A site that mixes charged side chains, exposed backbone and nonpolar patches poses a chemical problem: a binder must cover the greasy surface while compensating each polar group it takes away from water. Our example is the strand-and-loop surface of an (S)-ureidoglycine aminohydrolase cupin domain-containing protein from Pseudomonadota, paired with a 79-residue minibinder.

Target sequence: MTTPISFNAAGPQGWAGTDNVAQPTAELIEGNPVGLDHAYFTRPEAGVRAGIWRSEAYTEFYESYPCDEFMCVLSGSVTIESDSFSQTYRQGDAFLIPKGFRGFWRQTEAMQKYYVIIE

Starting binder: MVSLEDAREILWKMVVGTREDYEEALKLLEKNGMDVEERYKKDYSLKKEFFKAIKKFLRENVSPEDFEKLKERFPSILR

Predicted starting complex, target first:
């Protein structure tokens, strides 16, 4: 049986914990990326996953972002910054970080997002 | 030798996956002969350090041809 998959801004049942949600390929600049990441949808053969993510404030740097990632901010904010770009995204905003992006994730408050990641 | 598909799956699960994907990647690594240190199995917070060990293992155990294909798919990871 195939049915639509609902995302829930409150997260899944039992959505609690203090995982390290840092990007493994990133350099942590400051803060402590403690939060949760839950996949609502995974299609491994296509290199796609979609879910909900949250974290306390932190800043990290990417030499080259490992995937295309679409994001829709549910609460809080984040600033994406590089030598030639700077934009702050807040609740209701959507953006995509393309694979290969070199720059900063600057999060000065707790933030939550829906996401779709493409390999 | 680690196949291209297993290597791809391991890398993807480690970079963008959940805690469950991390555990599945551990199983694939062991299936492919990696001697995974117990601390990495017990502590998800070590995933960044463990990822460095995984990259070394794949470089040593994937064919040169397949490793070049992996670098094309994961340029930020495998440089």
């Amino acid at each position: 049986m195939t049915t639509p998959i609902s995302f829930n801004a409150a997260g899944p049942q039992g959505w609690a914990g203090t995982d390290n949600v840092a990007q493994p390929t990133a350099e942590l600049i400051e803060g402590n990326p403690v939060g949760l990441d839950h996949a609502y949808f995974t299609r491994p053969e296509a290199g796609v996953r979609a879910g909900i993510w949250r974290s306390e404030a932190y800043t990290e740097f990417y030499e080259s972002y490992p995937c295309d990632e679409f994001m829709c901010v549910l609460s809080g904010s984040v600033t994406i910054e590089s030598d030639s770009f700077s934009q702050t995204y807040r609740q209701g905003d959507a953006f995509l970080i393309p694979k290969g992006f070199r720059g900063f994730w600057r999060q000065t408050e707790a933030m939550q997002k829906y996401y779709v990641i493409i390999e | 030798m680690v196949s291209l598909e297993d290597a791809r799956e391991i890398l993807w699960k480690m970079v963008v996956g959940t805690r469950e994907d991390y555990e599945e990647a551990l199983k694939l690594l062991e299936k492919n002969g990696m001697d995974v240190e117990e601390r990495y199995k017990k502590d998800y917070s070590l995933k960044k350090e463990f990822f460095k060990a995984i990259k070394k293992f794949l470089r040593e155990n994937v064919s040169p041809e397949d490793f070049e294909k992996l670098k094309e798919r994961f340029p930020s990871i495998l440089r």

All structures and effects on binding here are a prediction model's estimates, not measurements. Each mutant edits the baseline, meaning the best binder so far, and is compared with it.

The predicted consequence of valine 16 to isoleucine with serine 45 to glutamate is weakened binding. Binder Val16 lies against target Arg49 and Ile117, while Ser45 only grazes target Asn20. The mutant cannot be placed reliably, and neither edit can be singled out.

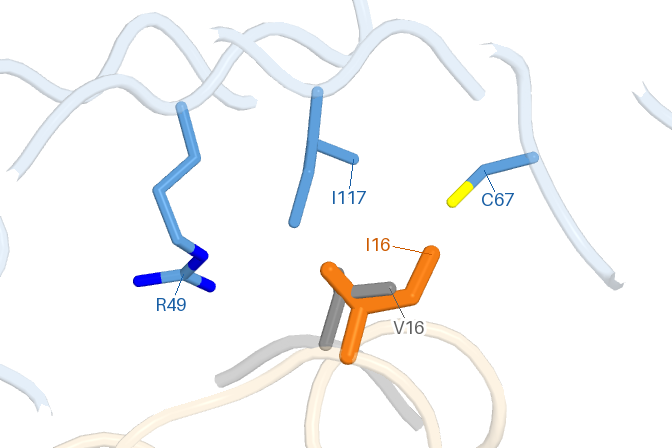
Valine 16 to isoleucine, with the old side chain gray, the new one orange, and target Arg49, Cys67 and Ile117 blue. Each close-up shows one of several predicted models, with close polar atoms joined by dashes; the text follows the consensus of the predictions, so the two can differ.

For the arginine 8 to tyrosine mutant, predicted affinity falls. From helix 1, the arginine forms a salt bridge with target Glu119 and hydrogen-bonds to the backbone of target Pro44. Tyrosine's placement is uncertain, but it cannot supply that positive charge.

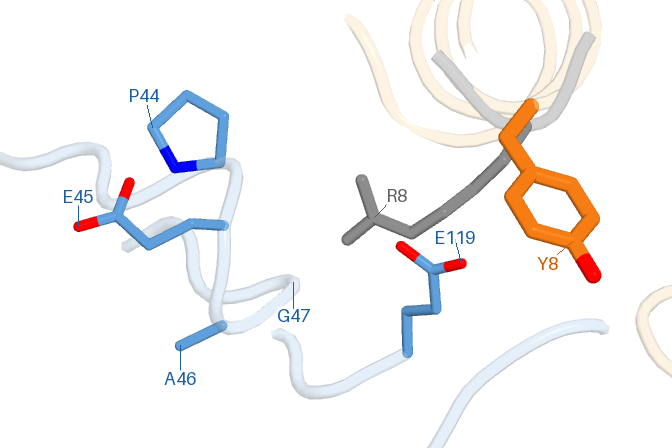
Arginine 8 to tyrosine, near target Pro44 and Glu119.

Computationally, the binder carrying threonine 18 to tyrosine and phenylalanine 51 to glutamate binds less well than the baseline. No dependable structure emerges. Added bulk near target Arg49 might be costly, as might a charge replacing the ring against target Pro24.

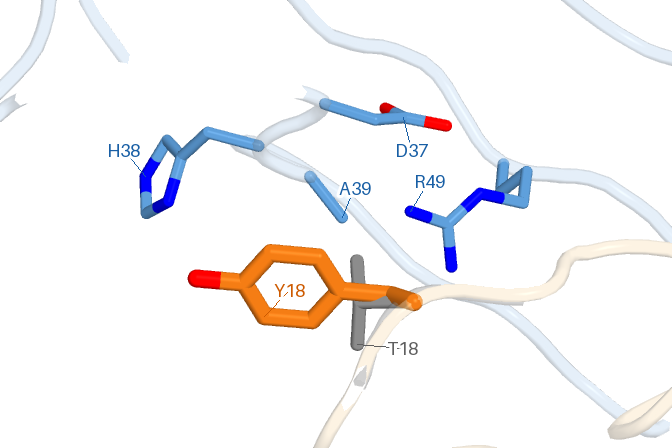
Threonine 18 to tyrosine, laid onto the earlier pose beside target Asp37, His38 and Arg49.

Arginine 8 to leucine with tyrosine 44 to arginine brings a predicted loss in binding. The mutant's arrangement is unresolved. Leucine cannot keep the salt bridge to target Glu119, though removing the tyrosine from target Asp19 may also matter.

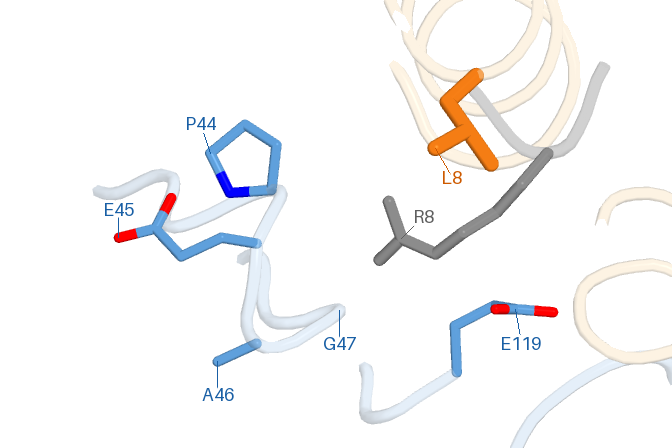
Arginine 8 to leucine, near target Pro44 and Glu119.

Lysine 47 to arginine, in helix 4, yields a binder predicted to match the baseline. The lysine hydrogen-bonds to the backbone of target Asn20. Arginine could do likewise, but the model is too uncertain to show it, and lysine stays.

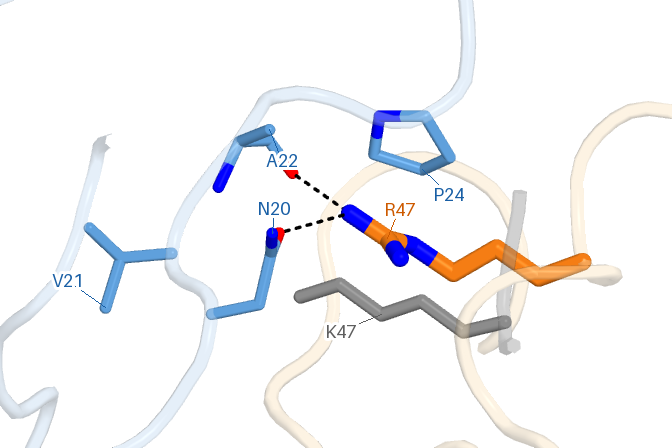
Lysine 47 to arginine, beside target Asn20 and Ala22.

The expected consequence of lysine 13 to tyrosine is strengthened binding. The lysine has no steady partner, whereas the tyrosine rests on target Pro44, as binder Trp12 now does too. Aromatic rings suit proline's nonpolar face, a plausible reason for the gain. Elsewhere, a hydrogen bond to target Gln23 appears, while one to target Arg49 and a contact with target Asp19 lapse. This mutant becomes the baseline.

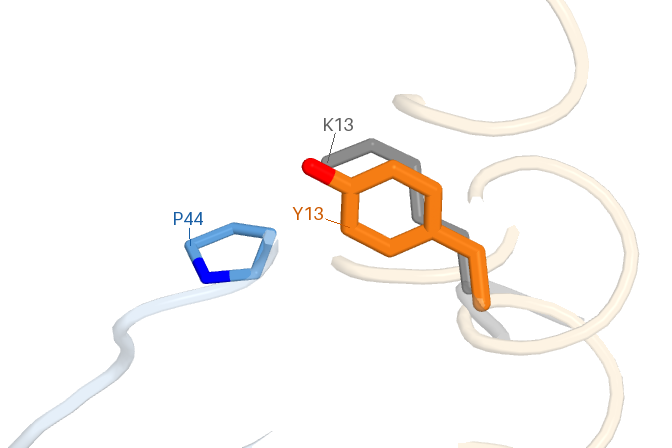
Lysine 13 to tyrosine, beside target Pro44.

For lysine 48 to isoleucine, modelled affinity falls. Both side chains reach from helix 4 to target Pro24, but only lysine can hydrogen-bond to the backbone of target Ala26, which may explain the difference.

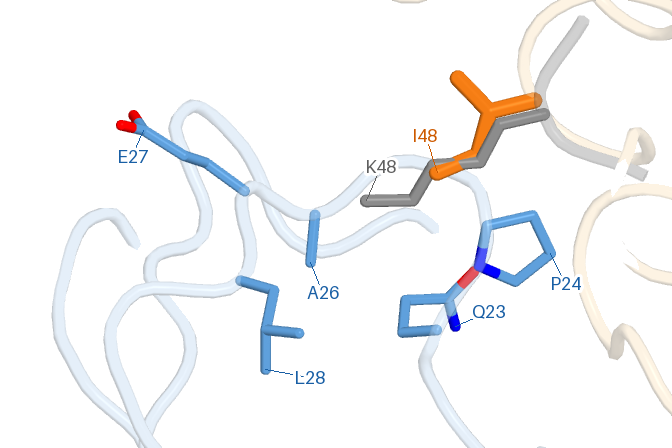
Lysine 48 to isoleucine, near target Pro24 and Ala26.

With tryptophan 12 to tyrosine and arginine 19 to asparagine, computed binding is far poorer, and the binder has no convincing placement. The tryptophan spans target Pro44, Gly47, Val48, Arg49, Ile117 and Glu119, and the arginine pairs with target Asp19. A smaller ring and a missing charge could both contribute.

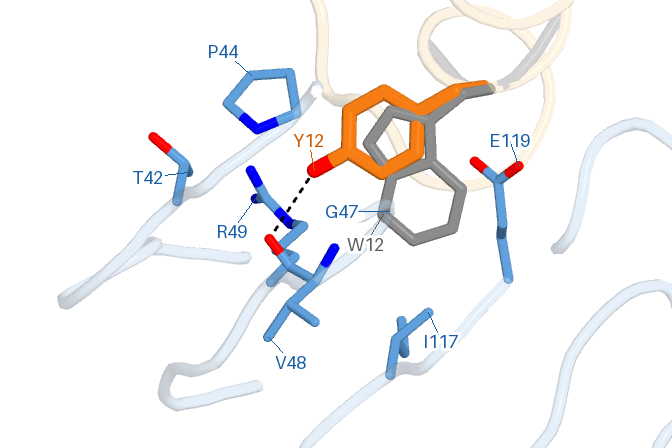
Tryptophan 12 to tyrosine, among target Pro44, Val48, Arg49 and Ile117.

Threonine 18 to serine with serine 76 to glycine, both in loops, brings a large predicted gain. Ser18 keeps the hydrogen bond to target Arg49 without threonine's packing there and on target Asp37. Gly76 only brushes target Ser64, while neighboring binder Pro75 now hydrogen-bonds to that serine through its backbone and leans on target Lys99. Trimming may let the loops settle better, though the edits' shares are unknown. Both are carried forward.

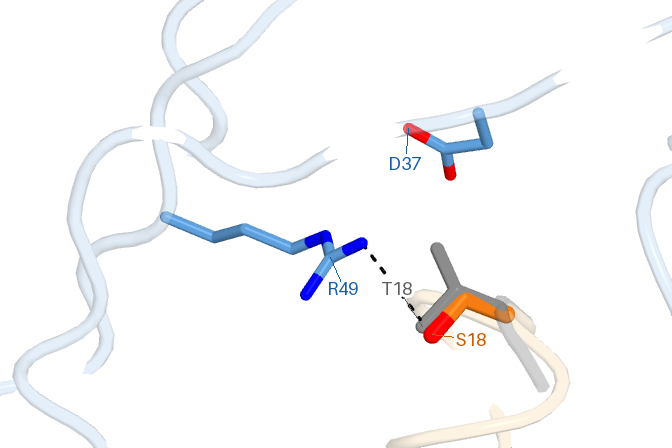
Threonine 18 to serine, beside target Asp37 and Arg49.

Methionine 14 to arginine with phenylalanine 51 to arginine yields a far looser binder in the prediction, with no trustworthy geometry. The methionine skims target Pro24, and the phenylalanine now sits on target Thr25. Charges in these nonpolar positions might disturb either the interface or the binder's own fold.

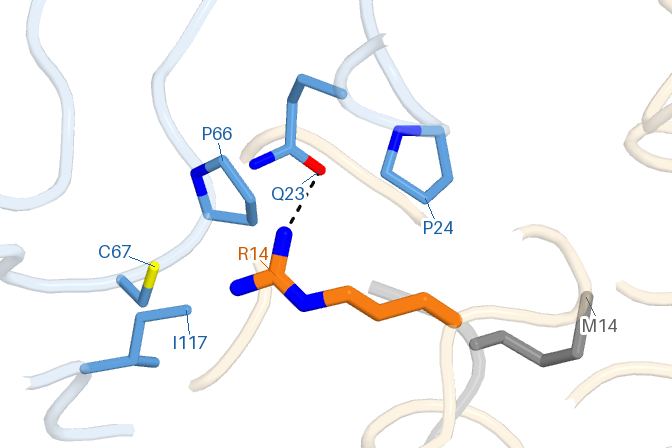
Methionine 14 to arginine, near target Gln23, Pro24 and Pro66.

The modelled consequence of phenylalanine 74 to tyrosine is stronger binding. This loop ring still lies against target Glu119 and now hydrogen-bonds to it, while binder Arg73 adds packing there. The new hydroxyl probably helps satisfy the carboxylate. Tyr74 joins the baseline.

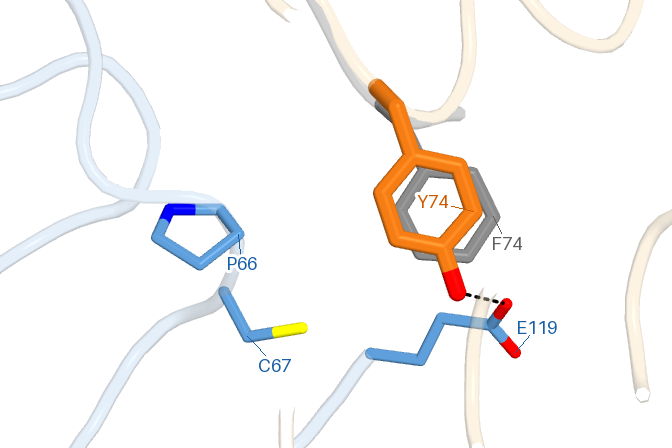
Phenylalanine 74 to tyrosine, near target Pro66, Cys67 and Glu119.

For tryptophan 12 to phenylalanine with tyrosine 44 to asparagine, predicted affinity falls sharply. The smaller ring reaches target Thr42 but loses Cys67 and Ile117. Asn44 trades target Asp19 for the backbone of Asn20, and binder Lys47 loses its hydrogen bonds to that loop. Both mutants lacking Trp12 fare badly, which suggests the large ring matters, although neither isolates it.

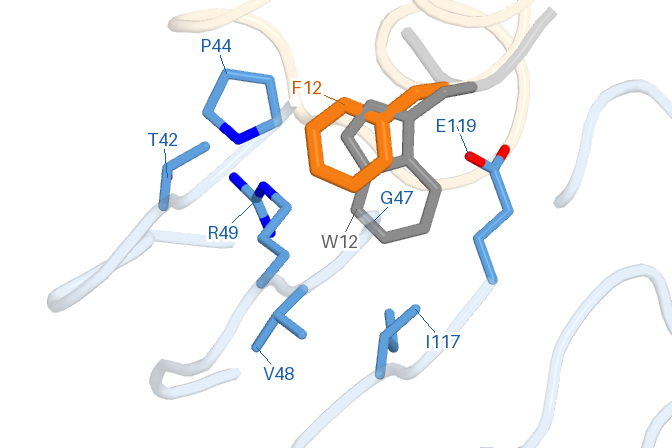
Tryptophan 12 to phenylalanine, among target Thr42, Pro44, Arg49 and Ile117.

Computationally, the binder carrying valine 15 to isoleucine binds comparably to the baseline. This helix 1 position keeps its backbone hydrogen bond to target Gln23 and its contact with Pro66, but loses Thr25. The extra carbon finds no new partner, and the baseline is unchanged.

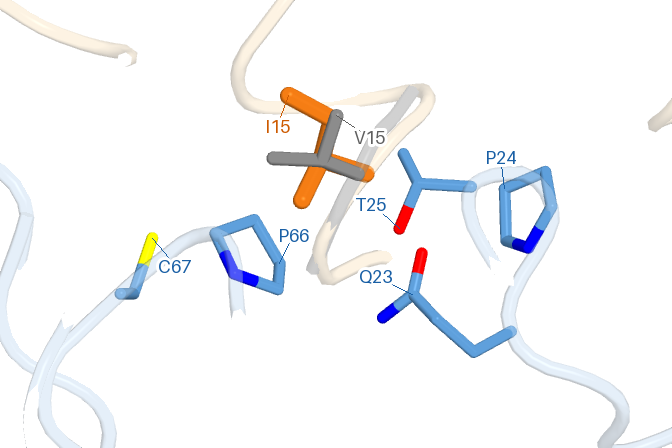
Valine 15 to isoleucine, near target Gln23, Thr25 and Pro66.

Aspartate 21 to alanine with isoleucine 77 to tyrosine brings a large computed loss. Alanine gives up the salt bridge to target Arg49, though binder Glu20 forms one instead. Tyr77 loses target Ser64, and binder Val16 loses its hydrogen bond to target Arg49 and its contact with Ile117. Either edit could drive this rearrangement.

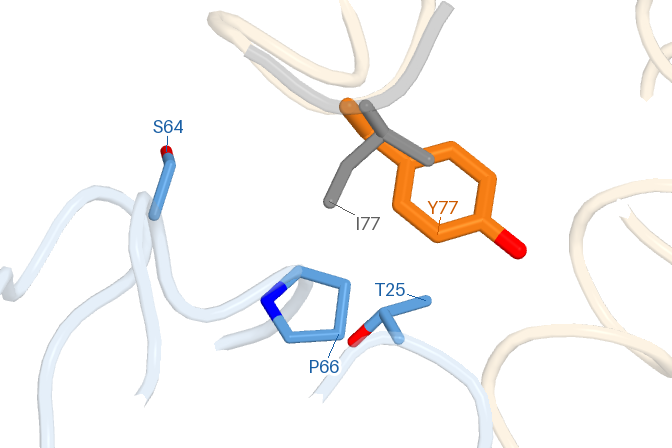
Isoleucine 77 to tyrosine, beside target Thr25, Ser64 and Pro66.

Glutamate 9 to leucine with valine 15 to isoleucine yields a binder predicted to hold more tightly. The glutamate hardly reaches target Pro44 and Glu45, whereas leucine settles against the proline and removes a possibly repulsive charge. Ile15 keeps valine's contacts and makes no difference alone, so Leu9 probably supplies the gain, perhaps with its help. Both enter the baseline.

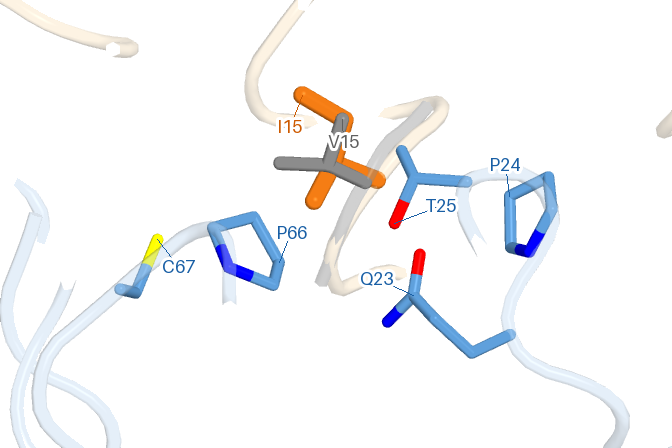
Valine 15 to isoleucine, with target Gln23, Pro24, Thr25 and Pro66.

The expected consequence of methionine 14 to alanine is preserved binding. Either residue only skirts target Pro24, so shortening the side chain apparently costs little, despite lost contacts elsewhere with target Arg49 and Asp37. Methionine stays.

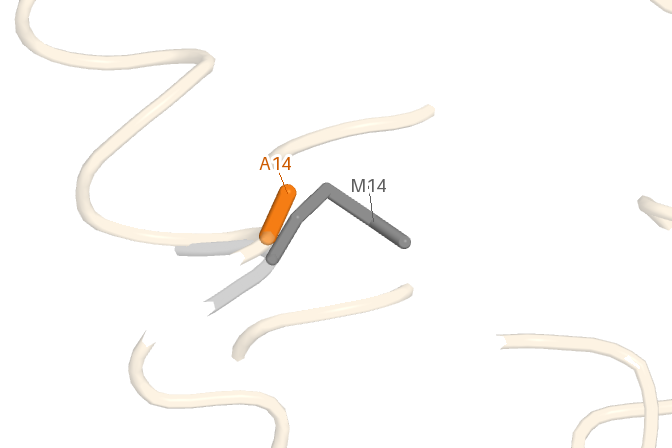
Methionine 14 to alanine, with no target residue close enough to draw.

For isoleucine 15 to glutamine with lysine 48 to threonine, modelled affinity falls. Position 15 still meets target Gln23, Thr25 and Pro66, and position 48 still meets target Pro24, so the contacts do not explain the result.

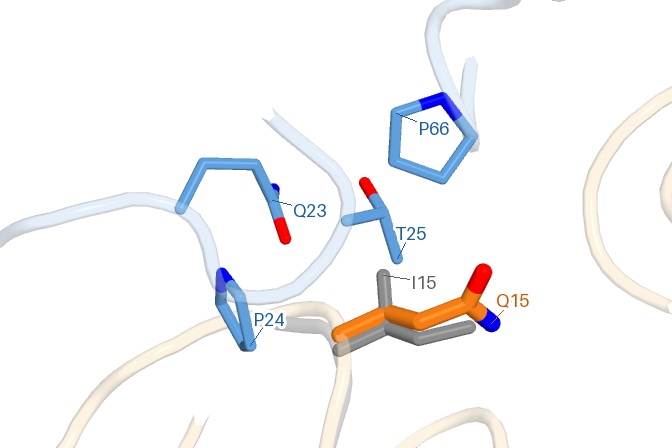
Isoleucine 15 to glutamine, near target Gln23, Thr25 and Pro66.

With arginine 19 to threonine, in helix 2, computed binding compares unfavorably with the baseline. The short, neutral threonine cannot keep the salt bridge to target Asp19, the likely cause. Binder Lys47 also stops packing against target Asn20.

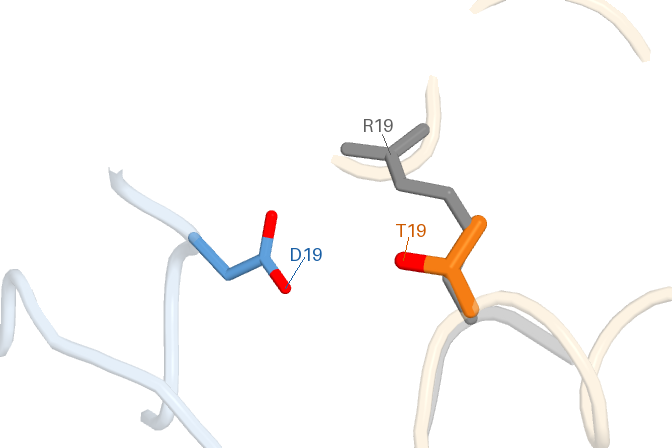
Arginine 19 to threonine, beside target Asp19.

The best design overall carries Leu9, Tyr13, Ile15, Ser18, Tyr74 and Gly76, and is predicted to bind far better than the start.

Final binder: MVSLEDARLILWYMIVGSREDYEEALKLLEKNGMDVEERYKKDYSLKKEFFKAIKKFLRENVSPEDFEKLKERYPGILR

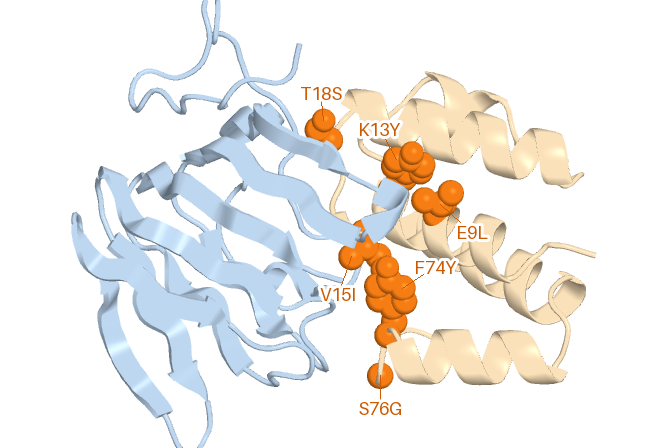
The final complex, with the target pale blue, the binder pale orange, and side chains that differ from the start as orange spheres.

The predictions favor a binder with a largely nonpolar face on helix 1: Trp12 spread across the target's strands, Leu9 and Tyr13 on target Pro44, valine or isoleucine at 15 against target Pro66, and Val16 on target Ile117. Around it, they favor a partner for each charge: binder Arg8, Arg73 and Tyr74 for target Glu119, binder Ser18 and Asp21 for target Arg49, and binder Arg19 for target Asp19. Small residues at 18 and 76 do well together, while helix 4 meets a target loop with Lys47, Lys48 and Phe51.

The predictions disfavor uncharged replacements at binder positions 8, 19 and 48. On the weaker evidence of paired edits, they also argue against shrinking Trp12, charging position 51, removing Asp21, or placing bulky rings at 18 and 77.